Fitting a nanobody to a clostridial acyl carrier-related protein

A patch of oily side chains with an arginine among them poses an awkward chemical problem. A binder has to cover the nonpolar surface closely enough to exclude water while leaving the charge with solvent or a polar partner. That was the situation on this target, a peptide maturation system acyl carrier-related protein from Clostridium, whose site spans helices and adjoining loops. All structures and outcomes here came from a prediction model, and real binding may differ.

Target sequence, possibly a single domain of the protein: MKSSIINNIFIRRTGIDFQKNIQLQNVSLLGEQIGIKPRDLVLILFDIEKEMGISVSADYINVGKFNTYENILKCIDE

Starting nanobody: EVQLVESGGGVVQPGGSLRLSCAASGSIDNILIMAWYRQAPGKQRELVALILGRSSIYSADSVKGRFTISRVNAKDTVYLQMNSLRPEDTALYYCYMFVTVGSENIEYWGQGTLVTVSS

Modelled complex:
């Protein structure tokens, strides 16, 4: 349920269905292979906070923690 | 209304260092992203480094360990310290900011500052 909400947010913002493209879940979102715009990463985080009613800690935004789909899912569970 | 002004570009020998700076003018409520991009002749513009929020940093693999992005918390200013410069770093370097003004999120780009690394 929570992962479906997050997957839908990523589909809306990036056009990528990460549940159907498992090999991309641990790939850098900002790197060349996926290459999402940094503004879209911020908007994804805003959408997650709004739609799930949670606050994403600034400490989790630190380098390497919001760099992949998989790490974002881990951050939300923890 | 908001303008980004870059400075610090120039000509430097390989192995040298440069420090780029970019200051935002105008009224900004919140800065969401500060970043540096670059575009070499004949290539697409690429992200070099960014700060997400206040302290979350990303750097491209090609510049890791050599370039450091930083910001001054009390000012709307971002820096790029470039060390161990290589000829491949020659490019037009652009400042980028994604900011909140009122209820809108807006992208701003600088005009660019040229960095040339040549012997």
């Amino acid at each position: 349920m929570k992962s479906s909400i997050i997957n839908n947010i990523f589909i809306r913002r990036t056009g990528i269905d990460f549940q159907k493209n498992i090999q991309l879940q641990n790939v850098s979102l900002l790197g060349e292979q996926i290459g999402i715009k940094p503004r879209d990463l911020v908007l994804i985080l805003f959408d997650i906070e709004k739609e799930m009613g949670i606050s994403v800690s600034a400490d989790y935004i630190n380098v390497g923690k919001f760099n992949t789909y998989e790490n974002i899912l881990k951050c939300i569970d923890e | 209304e908001v303008q980004l002004v870059e400075s610090g570009g120039g000509v430097v020998q390989p192995g040298g260092s440069l420090r780029l700076s970019c200051a935002a003018s105008g009224s900004i409520d919140n800065i969401l992203i500060m970043a540096w991009y670059r575009q070499a002749p004949g290539k697409q513009r690429e992200l070099v480094a960014l700060i997400l929020g206040r302290s979350s940093i990303y750097s491209a693999d090609s510049v890791k360990g050599r370039f450091t992005i930083s910001r001054v918390n009390a000012k709307d200013t971002v820096y790029l310290q470039m060390n161990s410069l290589r000829p491949e770093d020659t490019a037009l370097y652009y400042c980028y900011m994604f900011v909140t003004v009122g209820s809108e999120n807006i992208e701003y780009w600088g005009q660019g500052t040229l960095v040339t690394v040549s012997s």

Numbering runs sequentially along each chain and follows no antibody scheme. At the start, the binder's CDR1 loop laid L32 on target V42 and F46, and I33 on target P38 and V42. From CDR2, L50, L52, S56 and Y58 met target P38, V42, I61, N62 and L30. From CDR3, F98 rested on target R39 and V42, and E107 formed a salt bridge with R39. Each step made one binder mutation in the running best and was compared with it.

The first step, E104R in CDR3, left predicted affinity about the same. Neither glutamate nor arginine held a steady contact with the target, so the reversed charge apparently had nothing to act on. A hydrogen bond from binder S56 to the backbone of target V63 disappeared without evident cost. The starting design stayed.

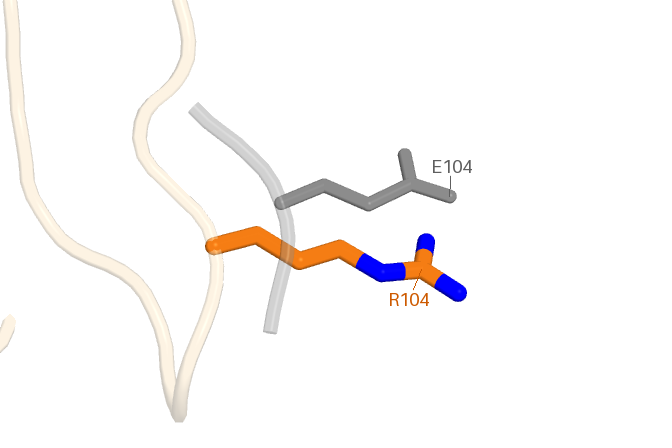
E104R is shown with the old side chain in gray and the new in orange, with no target residue (blue in these close-ups) near enough to draw. Dashes in these pictures mark polar contacts in a single prediction; the text follows the consensus of the predictions, so the two can differ.

R54E, the opposite charge swap in CDR2, also made little difference to the modelled interaction. Neither side chain engaged the target consistently, and the same S56 hydrogen bond dropped out. The mutation was not kept.

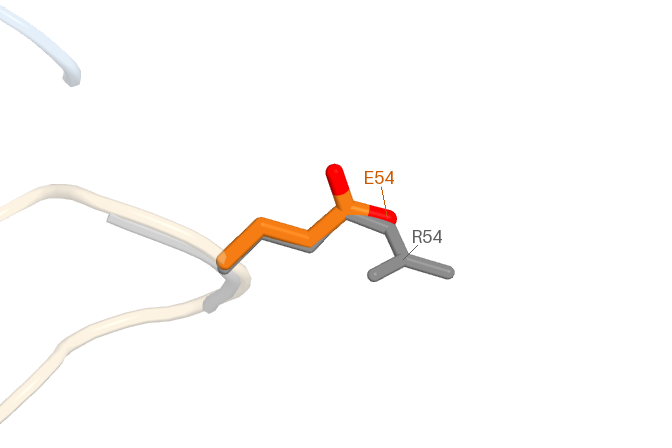
R54E is shown with no target residue close enough to draw.

With F98L in CDR3, predicted affinity was far lower. The phenylalanine had lain against target R39 and V42, where a flat ring can cover both an arginine's hydrocarbon stem and a valine's methyl groups. The leucine variant could not be placed reliably on the target, so its contacts were unknown, and F98 stayed.

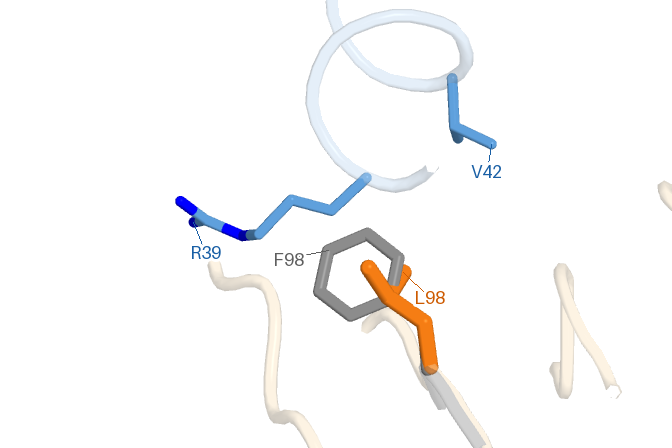
F98L is shown by target R39 and V42, with the variant laid onto the earlier design's pose.

Y96L, also in CDR3, made the modelled interaction weaker. The tyrosine had only grazed target R39, and leucine made no lasting contact. Binder E107 stopped packing against R39, while binder S56 lost its contacts with target N62 and V63. The tyrosine, which was retained, may have helped position the residues around it.

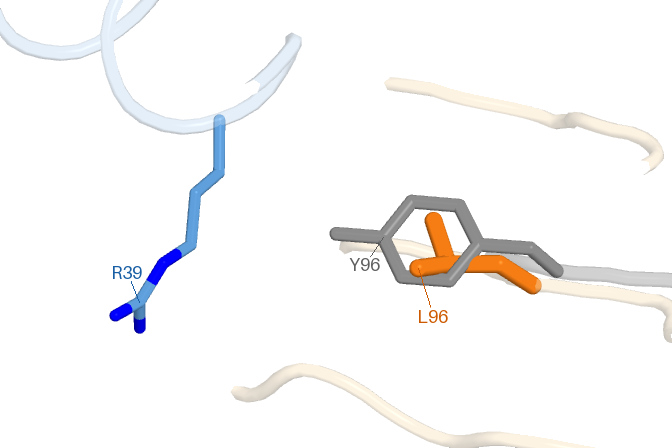
Y96L is shown beside target R39.

G53V in CDR2 produced no clear change in predicted affinity. Glycine had made no steady contact, and valine just brushed target I61 and N62. Meanwhile binder L52 came off I61 and the S56 hydrogen bond was lost, so small gains and losses may have cancelled. The starting design remained the running best.

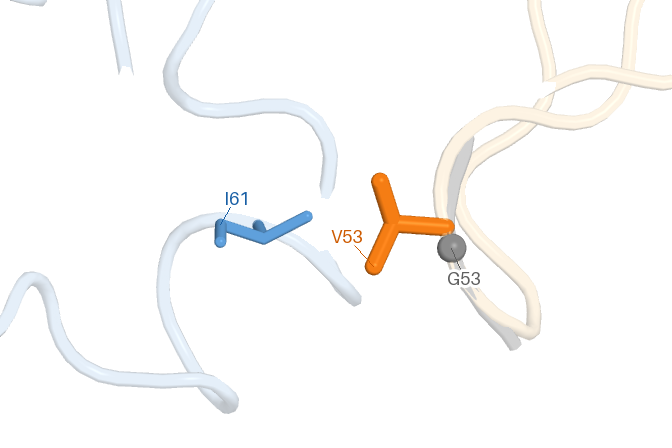
G53V is shown near target I61.

The modelled interaction got stronger with L32W in CDR1. Leucine had covered target V42 and F46, and tryptophan kept both while extending to target S57, A58 and I61. Its broad double ring probably buried nonpolar surface that the smaller side chain left exposed. This variant became the running best.

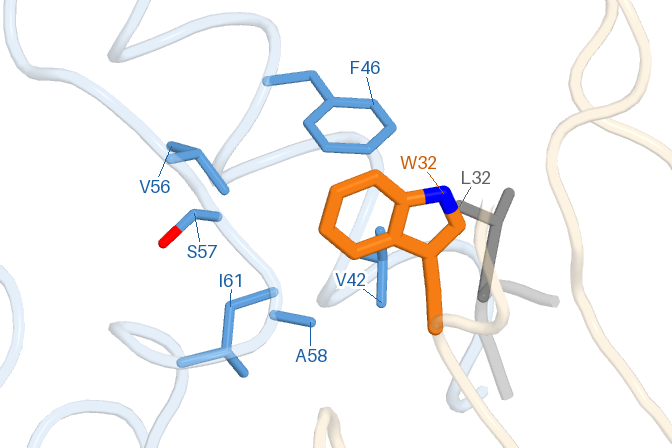
L32W is shown among target V42, F46, V56, S57, A58 and I61.

Next door, I33A gave lower predicted affinity. Isoleucine had sat snugly on target P38 and V42, which alanine's lone methyl group could hardly reach, likely leaving a gap. Binder L47 and L50 picked up target L30, and binder Y96 met P38, but these contacts did not make up the difference. I33 stayed.

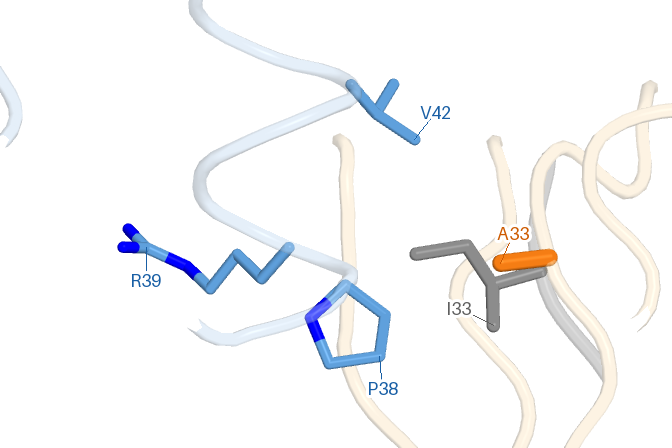
I33A is shown with target P38, R39 and V42.

After R54I, the modelled interaction was essentially unchanged. In the running best, this CDR2 arginine now formed a salt bridge with target D59 and a backbone-to-backbone hydrogen bond with target A58. Isoleucine kept neither, although binder Y58 gained contact with target G31. Exposed salt bridges compete with water and often contribute little, which may have applied here. The mutation was set aside.

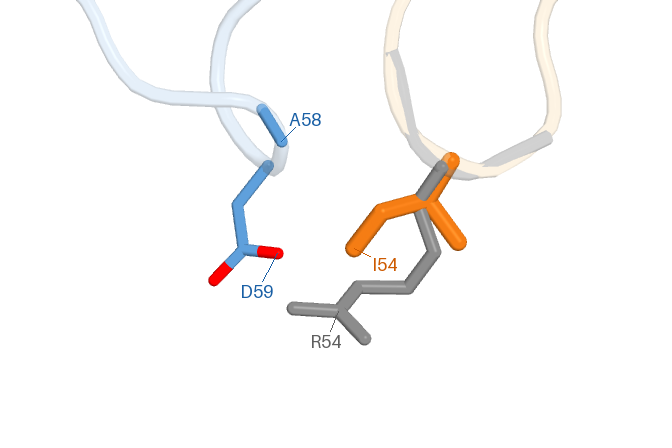
R54I is shown near target A58 and D59.

Predicted affinity fell with I31K in CDR1. Isoleucine had only skimmed target A58, whereas lysine leaned on target F46 and paired with target E49. The pose shifted, however, and binder W32 lost target V42, F46 and I61. Despite added binder contacts on target P38 and L30, the new salt bridge seemed a poor trade for the tryptophan's packing, and I31 was retained.

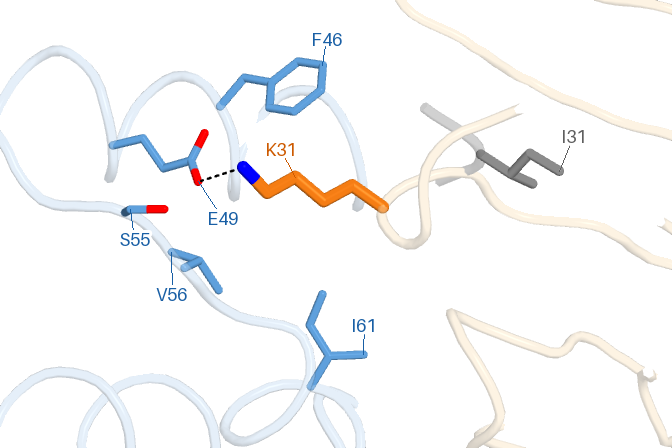
I31K is shown by target F46, E49 and I61, with the old binder laid onto the new pose.

W32I weakened the modelled interaction. Like the original leucine, isoleucine reached target V42 and F46 but missed S57, A58 and I61. Binder Y58 gained target V63 without offsetting this. Both aliphatic residues had now trailed tryptophan, suggesting that this CDR1 position suited a large aromatic surface, and W32 stayed.

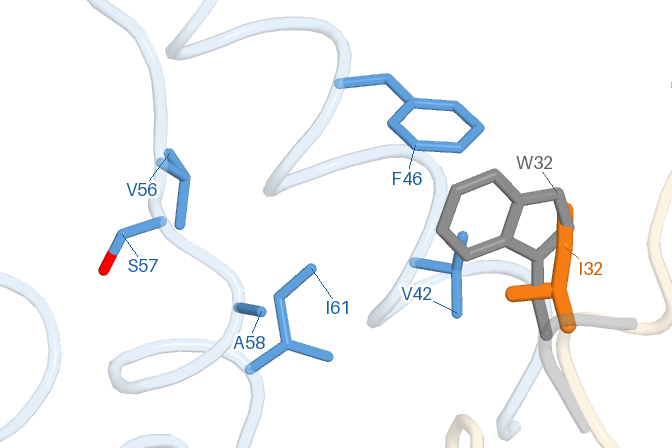
W32I is shown among target V42, F46, V56, S57, A58 and I61.

R54S left predicted affinity roughly level. The arginine's links to target A58 and D59 gave way to hydrogen bonds from the serine's backbone and side chain to target N62. Binder S55 also bonded to the N62 backbone, and binder Y58 met target G31. One set of polar contacts had apparently replaced another of similar worth, and the running best was unchanged.

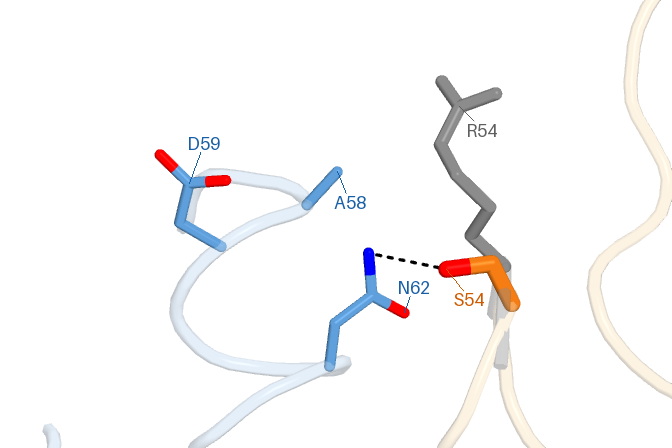
R54S is shown with target A58, D59 and N62.

For N105L in CDR3, the modelled interaction was about as strong as before. Asparagine had lightly touched target L43 and F46, and leucine settled against F46, a natural nonpolar partner. CDR2 gained contacts with target L30, G31 and N62, but binder W32 lost target I61 and binder F98 lost target L43. The packing seemed redistributed more than improved, and the mutation was not kept.

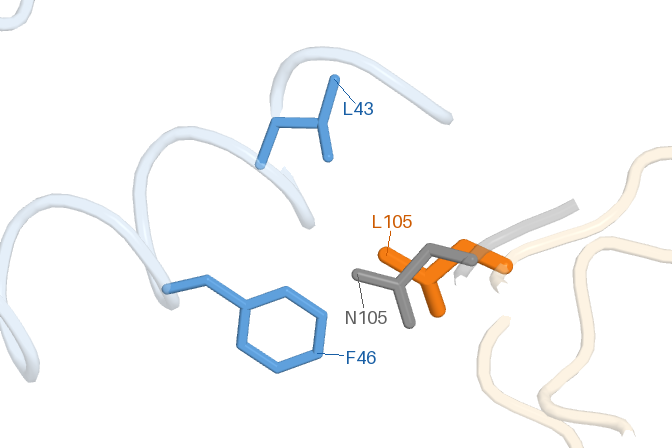
N105L is shown beside target L43 and F46.

F98V sent predicted affinity sharply lower. In the running best the ring spanned target R39, V42 and L43, and the much shorter valine held only R39. Added contacts from binder L50, S55 and Y96 did not rescue it, probably because the helix's nonpolar face was less well covered. F98 remained.

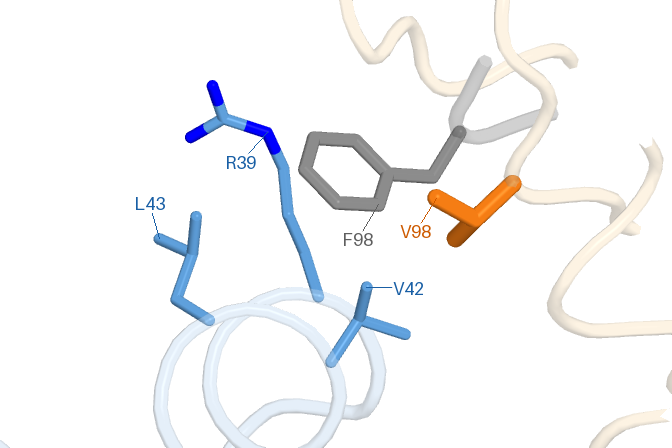
F98V is shown with target R39, V42 and L43.

The modelled interaction was much weaker with I33M. Methionine stayed on target P38 but let go of V42, while binder L47 also moved onto P38. Since methionine is nonpolar too, the likely cause was shape: a long, flexible chain did not fill the space as the compact, branched isoleucine had. The mutation was dropped.

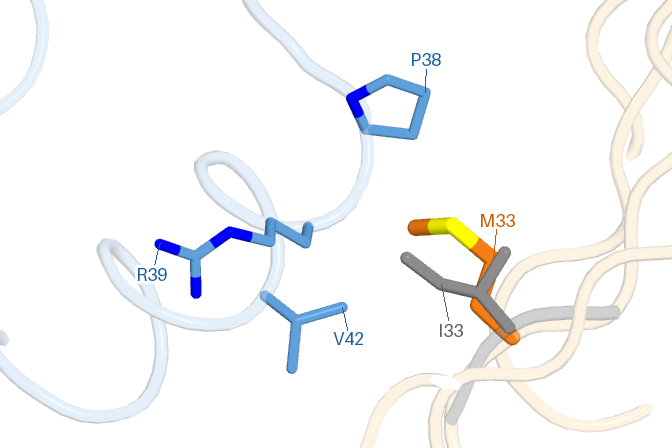
I33M is shown with target P38, R39 and V42.

F98N brought a large drop in predicted affinity. A small polar amide replaced the ring that had covered target R39, V42 and L43, and no dependable pose emerged. With leucine and valine also faring badly, polarity alone could not be the explanation, and the ring's size and flatness were the likelier requirement. F98 was kept.

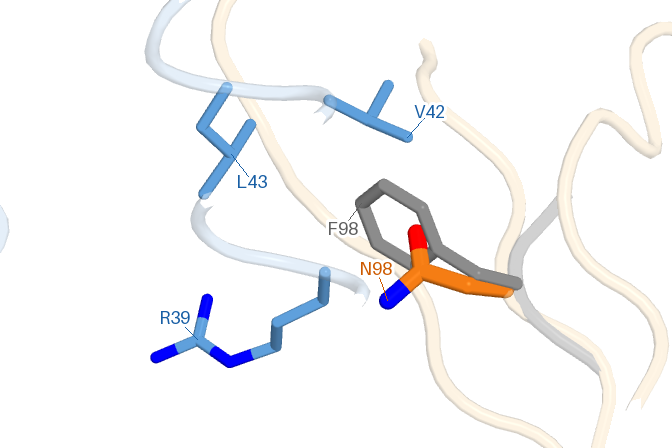
F98N is shown by target R39, V42 and L43, with the variant laid onto the earlier design's pose.

S56G in CDR2 hardly altered the modelled interaction. Serine had pressed against target N62 and V63 and hydrogen bonded to the V63 backbone, while glycine made only glancing contact with both. Binder R54 gained packing on target A58, and binder Y58 on target G31. The serine's hydrogen bond again looked dispensable, but the running best stayed as it was.

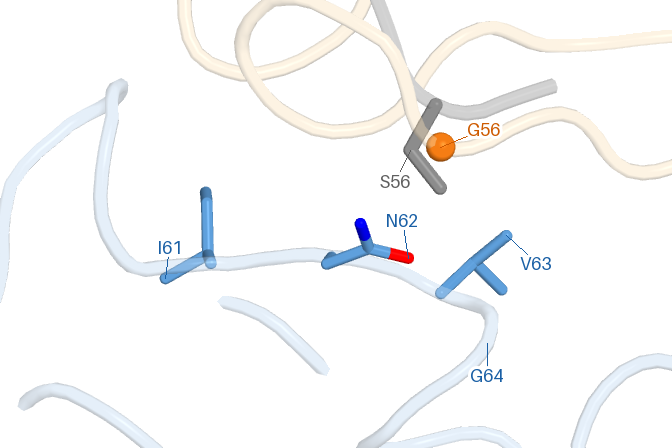
S56G is shown near target I61, N62, V63 and G64.

With I33Y, predicted affinity was much lower. Tyrosine kept target P38 and V42, added R39 and hydrogen bonded to its backbone, and binder N105 reached target F46. Those contacts did not explain the loss. The bulky ring may have fitted poorly, and binder D61 came near target E32, a potentially repulsive pairing. Isoleucine was retained.

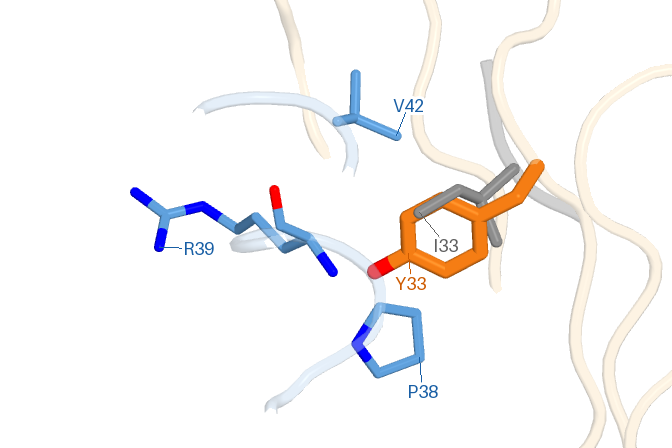
I33Y is shown with target P38, R39 and V42.

G53V, now tried with W32 present, made the modelled interaction stronger. Glycine had only brushed target A58 and I61, whereas valine packed against I61 as binder W32 withdrew from it. Binder L50 gained target L30, binder Y58 gained target G31, and binder S55 bonded to the backbone of target N62. Similar side gains had accompanied neutral mutations, so the valine's own nonpolar contact was the likelier cause. Its earlier lack of effect suggested that its value depended on the tryptophan. This variant became the running best.

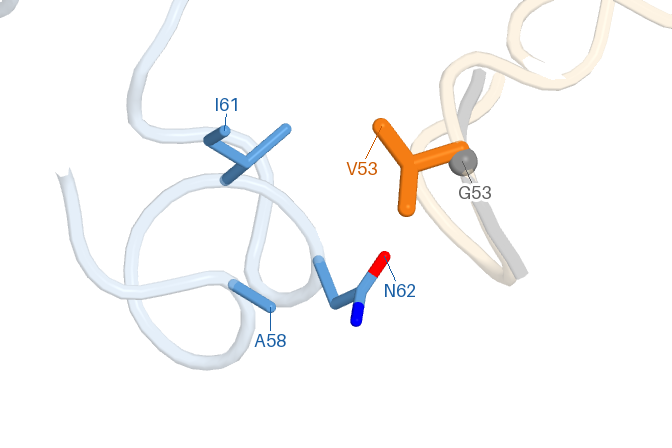
G53V is shown with target A58, I61 and N62.

The best design overall carried L32W and G53V. Its predicted affinity was far higher than that of the start, though the modelled interface was only moderately certain.

Final nanobody: EVQLVESGGGVVQPGGSLRLSCAASGSIDNIWIMAWYRQAPGKQRELVALILVRSSIYSADSVKGRFTISRVNAKDTVYLQMNSLRPEDTALYYCYMFVTVGSENIEYWGQGTLVTVSS

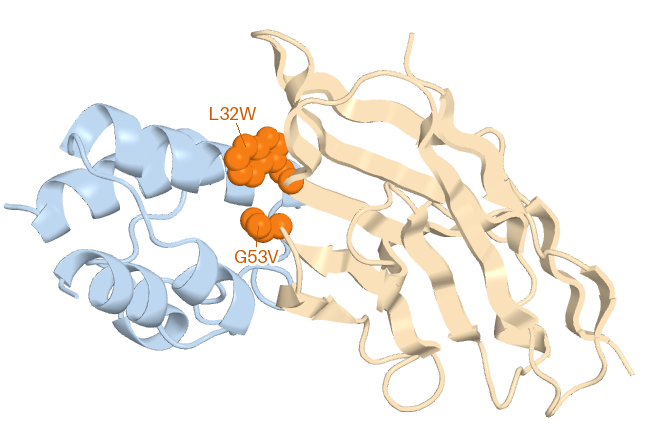
The final complex is shown with the target in pale blue, the binder in pale orange and the side chains that differ from the start as orange spheres.

For this target, the predictions favored well-shaped nonpolar cover centered on V42. On the binder, that meant tryptophan at 32 over target V42 and F46, isoleucine at 33 against target P38 and V42, and phenylalanine at 98 across target R39 and V42. Once the tryptophan was present, they also favored valine at 53 against target I61, and tyrosine was preferred to leucine at 96. Binder L50, L52, S55, Y58 and E107 completed the interface but were never varied, while positions 54, 56, 104 and 105 tolerated the substitutions tried without benefit. The predictions argued against swapping the aromatic rings for smaller side chains, making position 33 smaller, longer or bulkier, and gaining a salt bridge at the expense of the nonpolar packing.